# Mutations in a minibinder against a LysR substrate binding domain

The target was the LysR substrate binding domain-containing protein from Duganella sacchari.

Target sequence: MRHAFGLIADAERAIQGQDGELRGKVRLSVPTTYGHYRLPALLQPFMARHPQVSIELSISNRNVDLVAEGYDMAIRLGELADSGLAAKRLGDEAVCLVASPDYLKRAGTPQNLEQLGRHACLPFIMPSSGRQAPWLLHVDGQDIDWLAPARMLVSDDVLGVVSLAQQGLGICQTYHFVAQERLNSG

Starting minibinder: PPRRRPGTVWIEKPLPPREGMRLVERVRLDDEEDALSLVLAAVLAGARIEFDDDTNIFSIYRN

Structure prediction before any mutation:
């Protein structure tokens, strides 16, 4: 939880020079999963250190044009489109399949891909393409992109699949950091 | 049981012009929080940051 205050503080001071404290507004675009479940804890120490800074957050899954819409930065998950923007990789986040205990009691726990395909699957429609997002699965030592047979399709807000899964309507795929905060772990 | 596969998390931002800027610091930051904090600070100050994803070294330029 704790980080090295001296190292980051020195780097921030080098950016700022001798002219005073950081101030102003940053407009930041983030996807809904990251914005709800990861970003607030990451921002809190920065905001505490810099009380003259304000942040405008757009928490959505729309691929905004940063330059045209006047955003200063964005957080993205997955693949980046080729652009003239600088990109820094922050890390990798695991995904997992989740369902409520009540759903699994009724329908059983899928043990393979064939069984999974017979379950009530809750995939997401990607806003960028209008197409169903494949689930990222590891099967027989291979990573695959799998188009789940949809019992319900969810668009716009990907957290909708988690909400439906929490109510026992089926199985969704989400990031592990979302599952830790929303669903019971086994 | 839940299945996992990693998703890559990125920060994207426009680069400020390089002209007239000098290197003032190089720092290695491996922590997601620290990297986010540094990029936010650079935006606010109008500084340019260059990244090396292999080493996690940030090169900081300012006027």

All structures and effects described here came from computational prediction, and no binding was measured.

## The binder's helix and N-terminal tip

The first design carried Ser37Ala in the binder's helix and left predicted affinity essentially unchanged. Ser37 had rested against target Ile8 and Phe46 and formed a hydrogen bond with target Arg49. Alanine kept the nonpolar contacts but had no hydroxyl for the bond. Either that bond contributed little, or alanine's preference for helices made up for it. The starting design remained the reference, the best design so far against which each new one was compared.

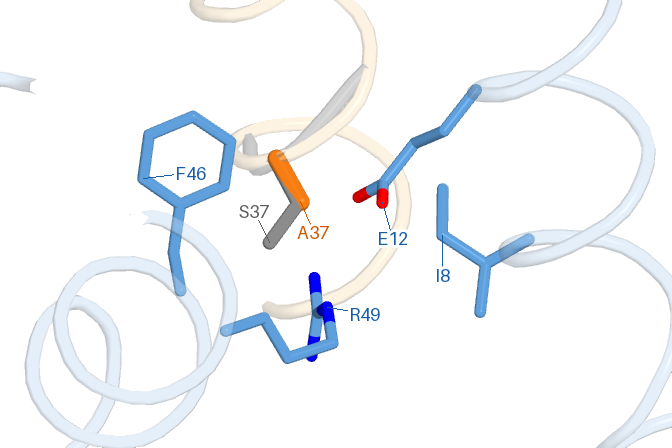
Binder Ser37Ala beside target Ile8, Phe46 and Arg49, with the old side chain in gray, the new one in orange and target residues in blue. Here and below, any dashes link polar atoms that lie close in one sampled model; the discussion ignores those that don't recur across predictions.

Pro1Phe, at the tip of the binder's N-terminal loop, gave a predicted loss and was dropped. The proline had made no consistent contact, whereas phenylalanine reached target Leu97, Gln111, Asn112 and Leu116. These added contacts did not explain the result, but they showed that touching more of the target need not improve a design.

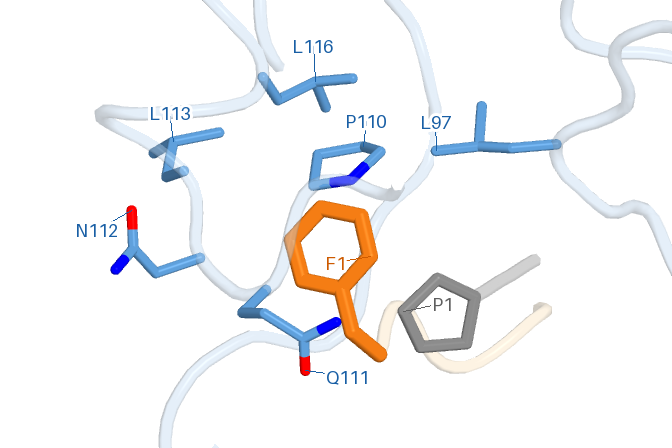
Pro1Phe near target Leu97, Gln111, Asn112 and Leu116, with the old binder superimposed on the new pose.

With Leu44Val, late in the binder's helix, predicted affinity held steady and the reference stood. Leucine had lain against target Leu22, Gly24, Lys25, Val26, Phe46 and Val53. The shorter valine lost Gly24, Lys25 and Phe46, retained the others and picked up Arg23. This largely hydrophobic patch seemed able to accept either aliphatic side chain.

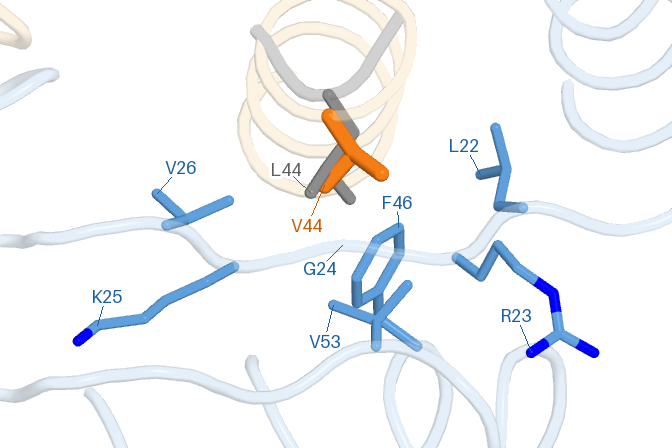
Leu44Val among target Leu22, Arg23, Val26, Phe46 and Val53.

## The first strand and the loop after it

Lys13Ala, at the end of the binder's first strand, produced a predicted gain and became the new reference. Both residues touched target Met73 and formed a backbone hydrogen bond with target Ala86, so the differences lay elsewhere. New contacts joined binder Glu12 to target Leu66, binder Pro14 to target Asp72, and binder Leu38 to target Ile8. Meanwhile, binder Glu12 stopped packing against target Arg76 and Leu80, and binder Leu44 lost target Lys25. Removing a long, charged side chain beside the nonpolar Met73 may have let the end of the strand settle more favorably.

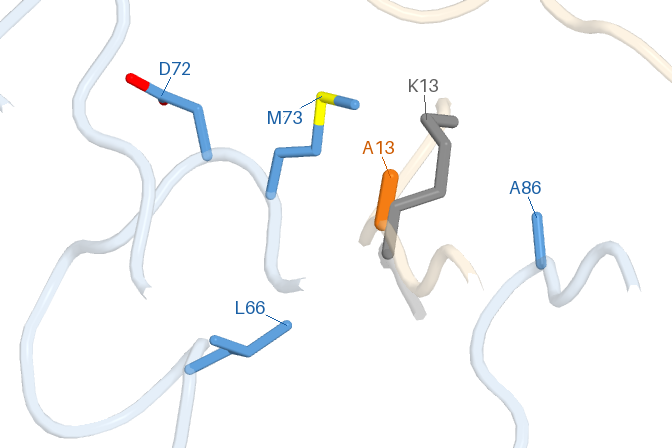
Lys13Ala with target Leu66, Asp72, Met73 and Ala86.

Predicted affinity decreased with Thr8Tyr, near the beginning of the same strand, and threonine was retained. Tyrosine preserved the backbone hydrogen bond with target Gly78 and the contact with target Arg89, but it only leaned against target Asp92, to which threonine had been hydrogen bonded. Farther along, binder Ile11 lost target Met73, and binder Glu12 lost target Leu66 and Leu85. Threonine suits strands and holds its hydroxyl close to the backbone. The much longer tyrosine probably could not reproduce that geometry and may have disturbed the strand's fit.

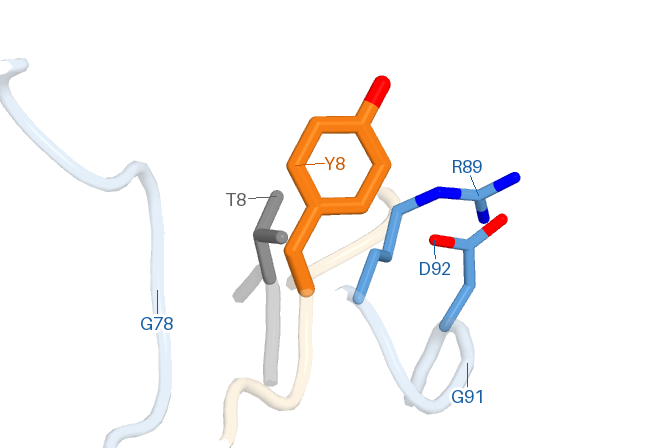
Thr8Tyr beside target Gly78, Arg89 and Asp92.

The next design introduced Pro14Val in the loop just after this strand, and predicted affinity increased. Proline had simply touched target Asp72. Valine formed a backbone hydrogen bond with that residue and set its side chain against target Leu66 and Leu85, although binder Ile11 and Ala13 lost contact with target Met73. Unlike proline, valine has a backbone NH to donate, and it favors an extended conformation. It plausibly prolonged the pairing with the target while also covering the leucines. The mutation joined Lys13Ala in the reference.

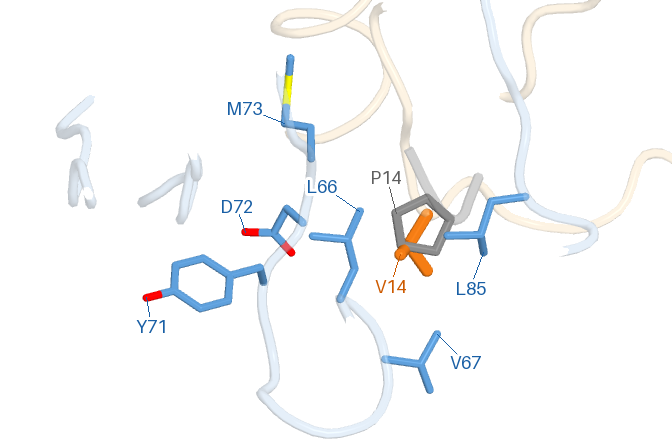
Pro14Val with target Leu66, Asp72, Met73 and Leu85.

## Along the helix

Asp34Glu, early in the binder's helix, made no appreciable difference to predicted affinity and was not kept. Both acids touched target Ile8, while binder Glu32 lost its packing against target Tyr34. The longer side chain found no new partner, and an isoleucine offers nothing for a carboxylate to pair with.

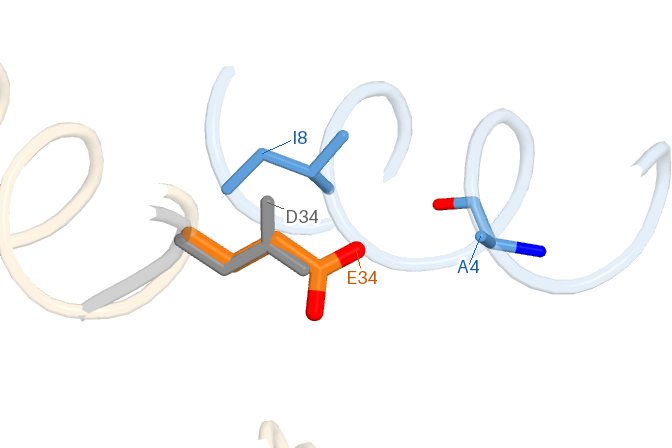
Asp34Glu near target Ala4 and Ile8.

At the neighboring position, Ala35Arg was also neutral in the prediction and was set aside. Alanine had only grazed target Leu90. Arginine lay against it and formed a hydrogen bond with the backbone of target Arg89, but this brought the two positive side chains close together. Elsewhere, binder Arg5, Val9 and Ile11 gained contacts, while binder Glu12, Val14 and Leu15 lost some. Charge repulsion and these losses may have canceled the benefit of the new interactions.

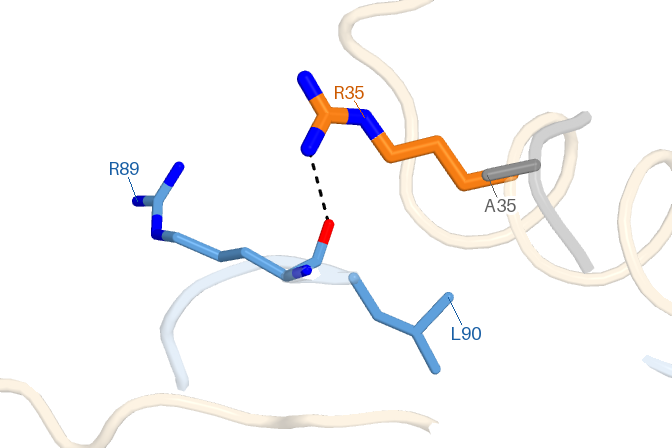
Ala35Arg beside target Arg89 and Leu90.

Neither a predicted gain nor a loss followed from Ala45Ser, at the far end of the helix, so alanine stayed. It had sat against target Ile15, whereas serine only brushed target Ile15, Gln16 and Leu22. A hydrogen bond also appeared between the backbone of binder Pro6 and target Tyr175. The hydroxyl found no bonding partner on the target, and the looser contact with Ile15 apparently cost little.

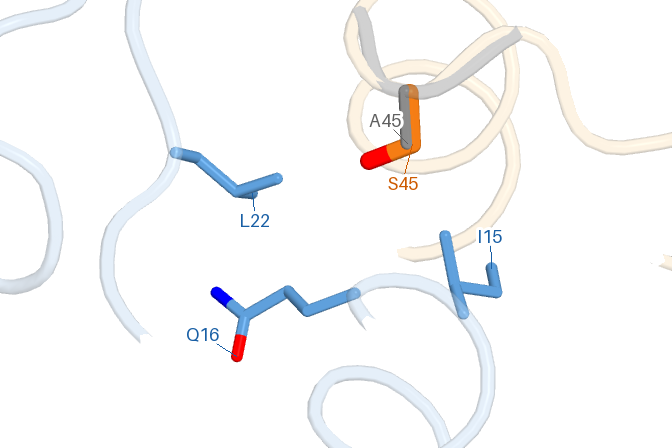
Ala45Ser near target Ile15, Gln16 and Leu22.

## The N-terminal loop

Arg4Ile, in the binder's N-terminal loop, increased predicted affinity. In the reference, arginine had touched target Leu136. Isoleucine instead nestled against Val95, Cys96, Leu97 and Leu137, a nonpolar group on the target's strands. Backbone hydrogen bonds formed between binder Arg3 and target His138 and between binder Arg5 and target Leu136, and binder Pro2 reached target Asn112. At the other end of the chain, binder Arg62 lost its hydrogen bond to the backbone of target Ile15. The branched hydrophobic side chain probably anchored the loop where its neighbors could pair with a target strand. This design became the reference, with Lys13Ala and Pro14Val still in place.

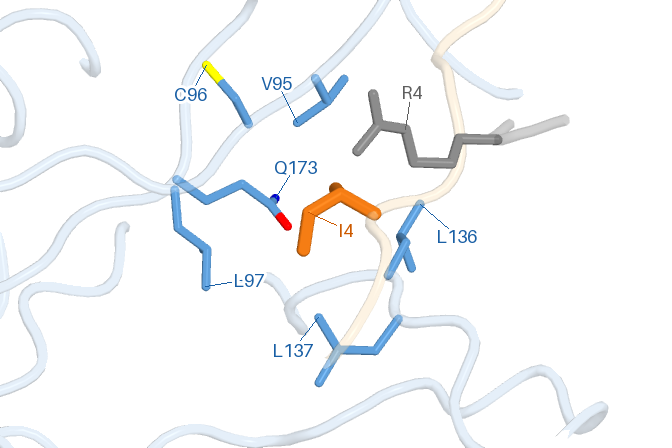
Arg4Ile among target Val95, Cys96, Leu97 and Leu137, with the old binder superimposed on the new pose.

A predicted loss came with Pro2Arg in the same loop, and the mutation was discarded. Proline had rested against target Asn112, while arginine made only glancing contact with target Leu97. Binder Arg5 also lost its backbone hydrogen bond with target Leu136 and its contact with target His138. Proline's rigidity may have helped hold the loop in its paired arrangement, which a flexible, charged residue supported less well.

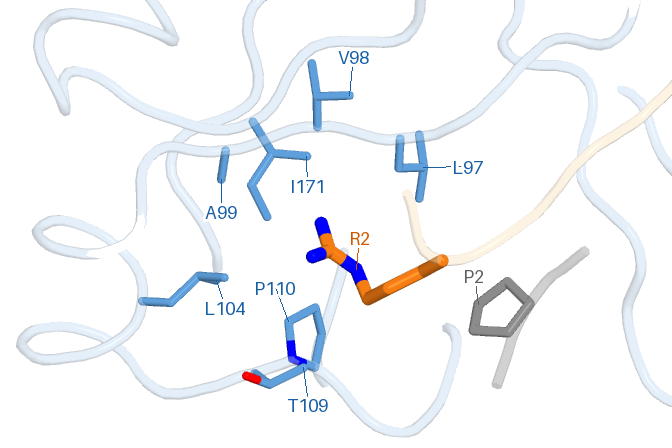
Pro2Arg near target Leu97, Val98 and Pro110, with the old binder superimposed on the new pose.

## The helix and the third strand

Leu38Met, in the middle of the binder's helix, left predicted affinity about where it was and was not adopted. Methionine met the same target helix residues as leucine, namely Ile8, Ala11 and Ile15, and binder Arg62 regained its hydrogen bond to the Ile15 backbone. The two side chains are similar in size and hydrophobicity, and they appeared interchangeable on this surface.

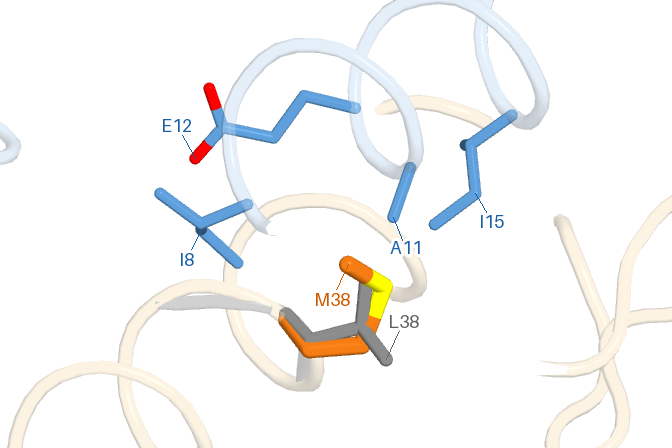
Leu38Met against target Ile8, Ala11 and Ile15.

The prediction was similarly flat for Asp34Ala, and the reference was unchanged. Alanine still touched target Ile8, although binder Ser37 no longer did. Binder Arg62 formed a hydrogen bond with the backbone of target Ile15 and a salt bridge with target Asp19. Removing the charge at position 34 without penalty suggested that the aspartate's carboxylate contributed little to the interface.

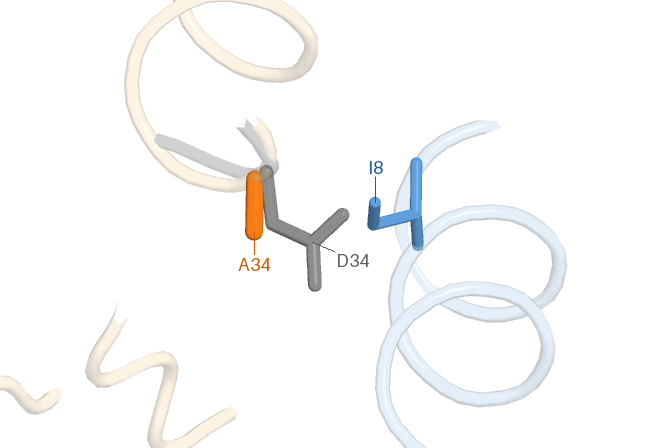
Asp34Ala next to target Ile8.

In the binder's third strand, Phe51His decreased predicted affinity and was rejected. Phenylalanine had covered target Ala86, Ala87 and Lys88, whereas histidine reached only Lys88. Binder Glu12 exchanged target Leu66 and Leu85 for Leu80, and binder Arg5 lost target His138. The hydrogen bond from binder Arg62 to the backbone of target Ile15 was present again. The smaller, more polar ring was probably a poorer cover for the nonpolar surface of the alanines.

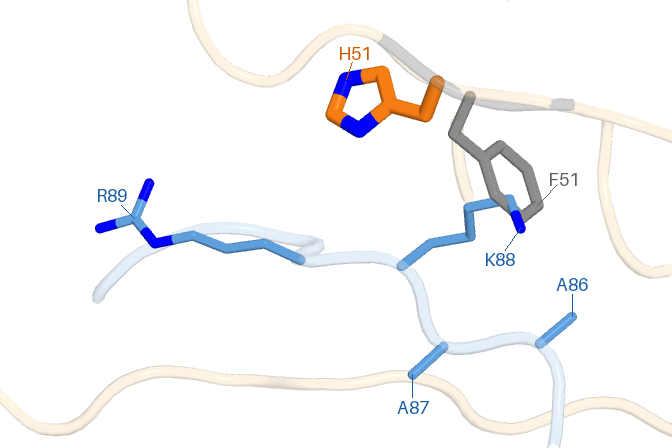
Phe51His over target Ala86, Ala87 and Lys88.

Back in the helix, Asp34Asn had no clear effect on predicted affinity and was not carried forward. Asparagine touched target Ile8 just as aspartate had, with no changes in contacts elsewhere. A neutral amide of similar shape thus served about as well as the acid.

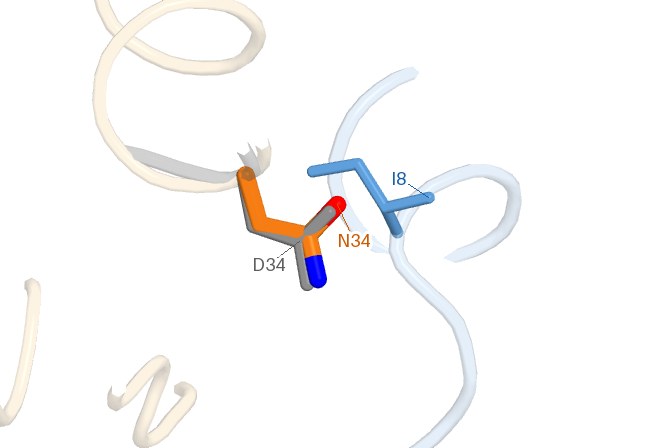
Asp34Asn next to target Ile8.

Asp34Glu, now made in the reference containing Arg4Ile, again brought no real predicted change, and aspartate was retained. The contact with target Ile8 persisted, while binder Val27 gained target Ala11 and binder Arg5 lost target His138. Every residue tried at position 34 had touched Ile8 and fared alike, suggesting that this contact depended little on charge or side-chain length.

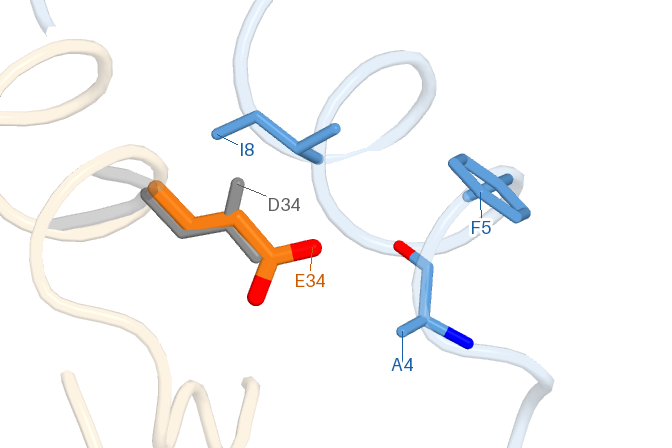
Asp34Glu near target Ala4, Phe5 and Ile8.

## The interface as a whole

The best design combined Arg4Ile, Lys13Ala and Pro14Val. It showed a large predicted gain over the starting design, and its interface was modelled with confidence.

Final minibinder: PPRIRPGTVWIEAVLPPREGMRLVERVRLDDEEDALSLVLAAVLAGARIEFDDDTNIFSIYRN

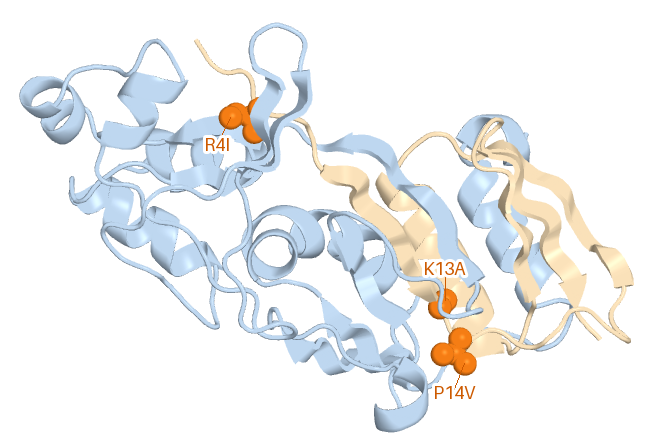
The whole final complex, with the target in pale blue, the binder in pale orange and side chains that differ from the start as orange spheres.

The predictions favored a binder that paired its backbone with the target over a long stretch. Binder residues 7 to 13 formed hydrogen bonds with the target segments spanning Ala74 to Gly78 and Ala86 to Glu93. The gains came at either end of that strand: isoleucine at position 4 for the nonpolar group around target Val95 and Leu137, a small uncharged residue at 13, and valine at 14, with a free backbone NH near target Asp72 and a hydrophobic side chain for target Leu66 and Leu85. Proline at 2, threonine at 8 beside target Asp92, and phenylalanine at 51 over target Ala86 to Lys88 were each preferred to the one replacement tried.

The binder's helix supplied a second, mainly hydrophobic surface, with Leu38, Leu40 and Leu44 facing target residues that included Ile8, Ile15, Val26 and Phe46. Methionine at 38 and valine at 44 were tolerated, as were the mutations at 34, 35, 37 and 45, but none gave a predicted gain. Modelled salt bridges linked binder Arg5, Glu12, Glu32 and Asp53 to target Asp145, Arg76, Arg38 and Lys88, respectively, though these positions were not varied. The predictions argued against bulky aromatic residues at positions 1 and 8, arginine at 2 and 4, lysine at 13, proline at 14 and a smaller polar ring at 51.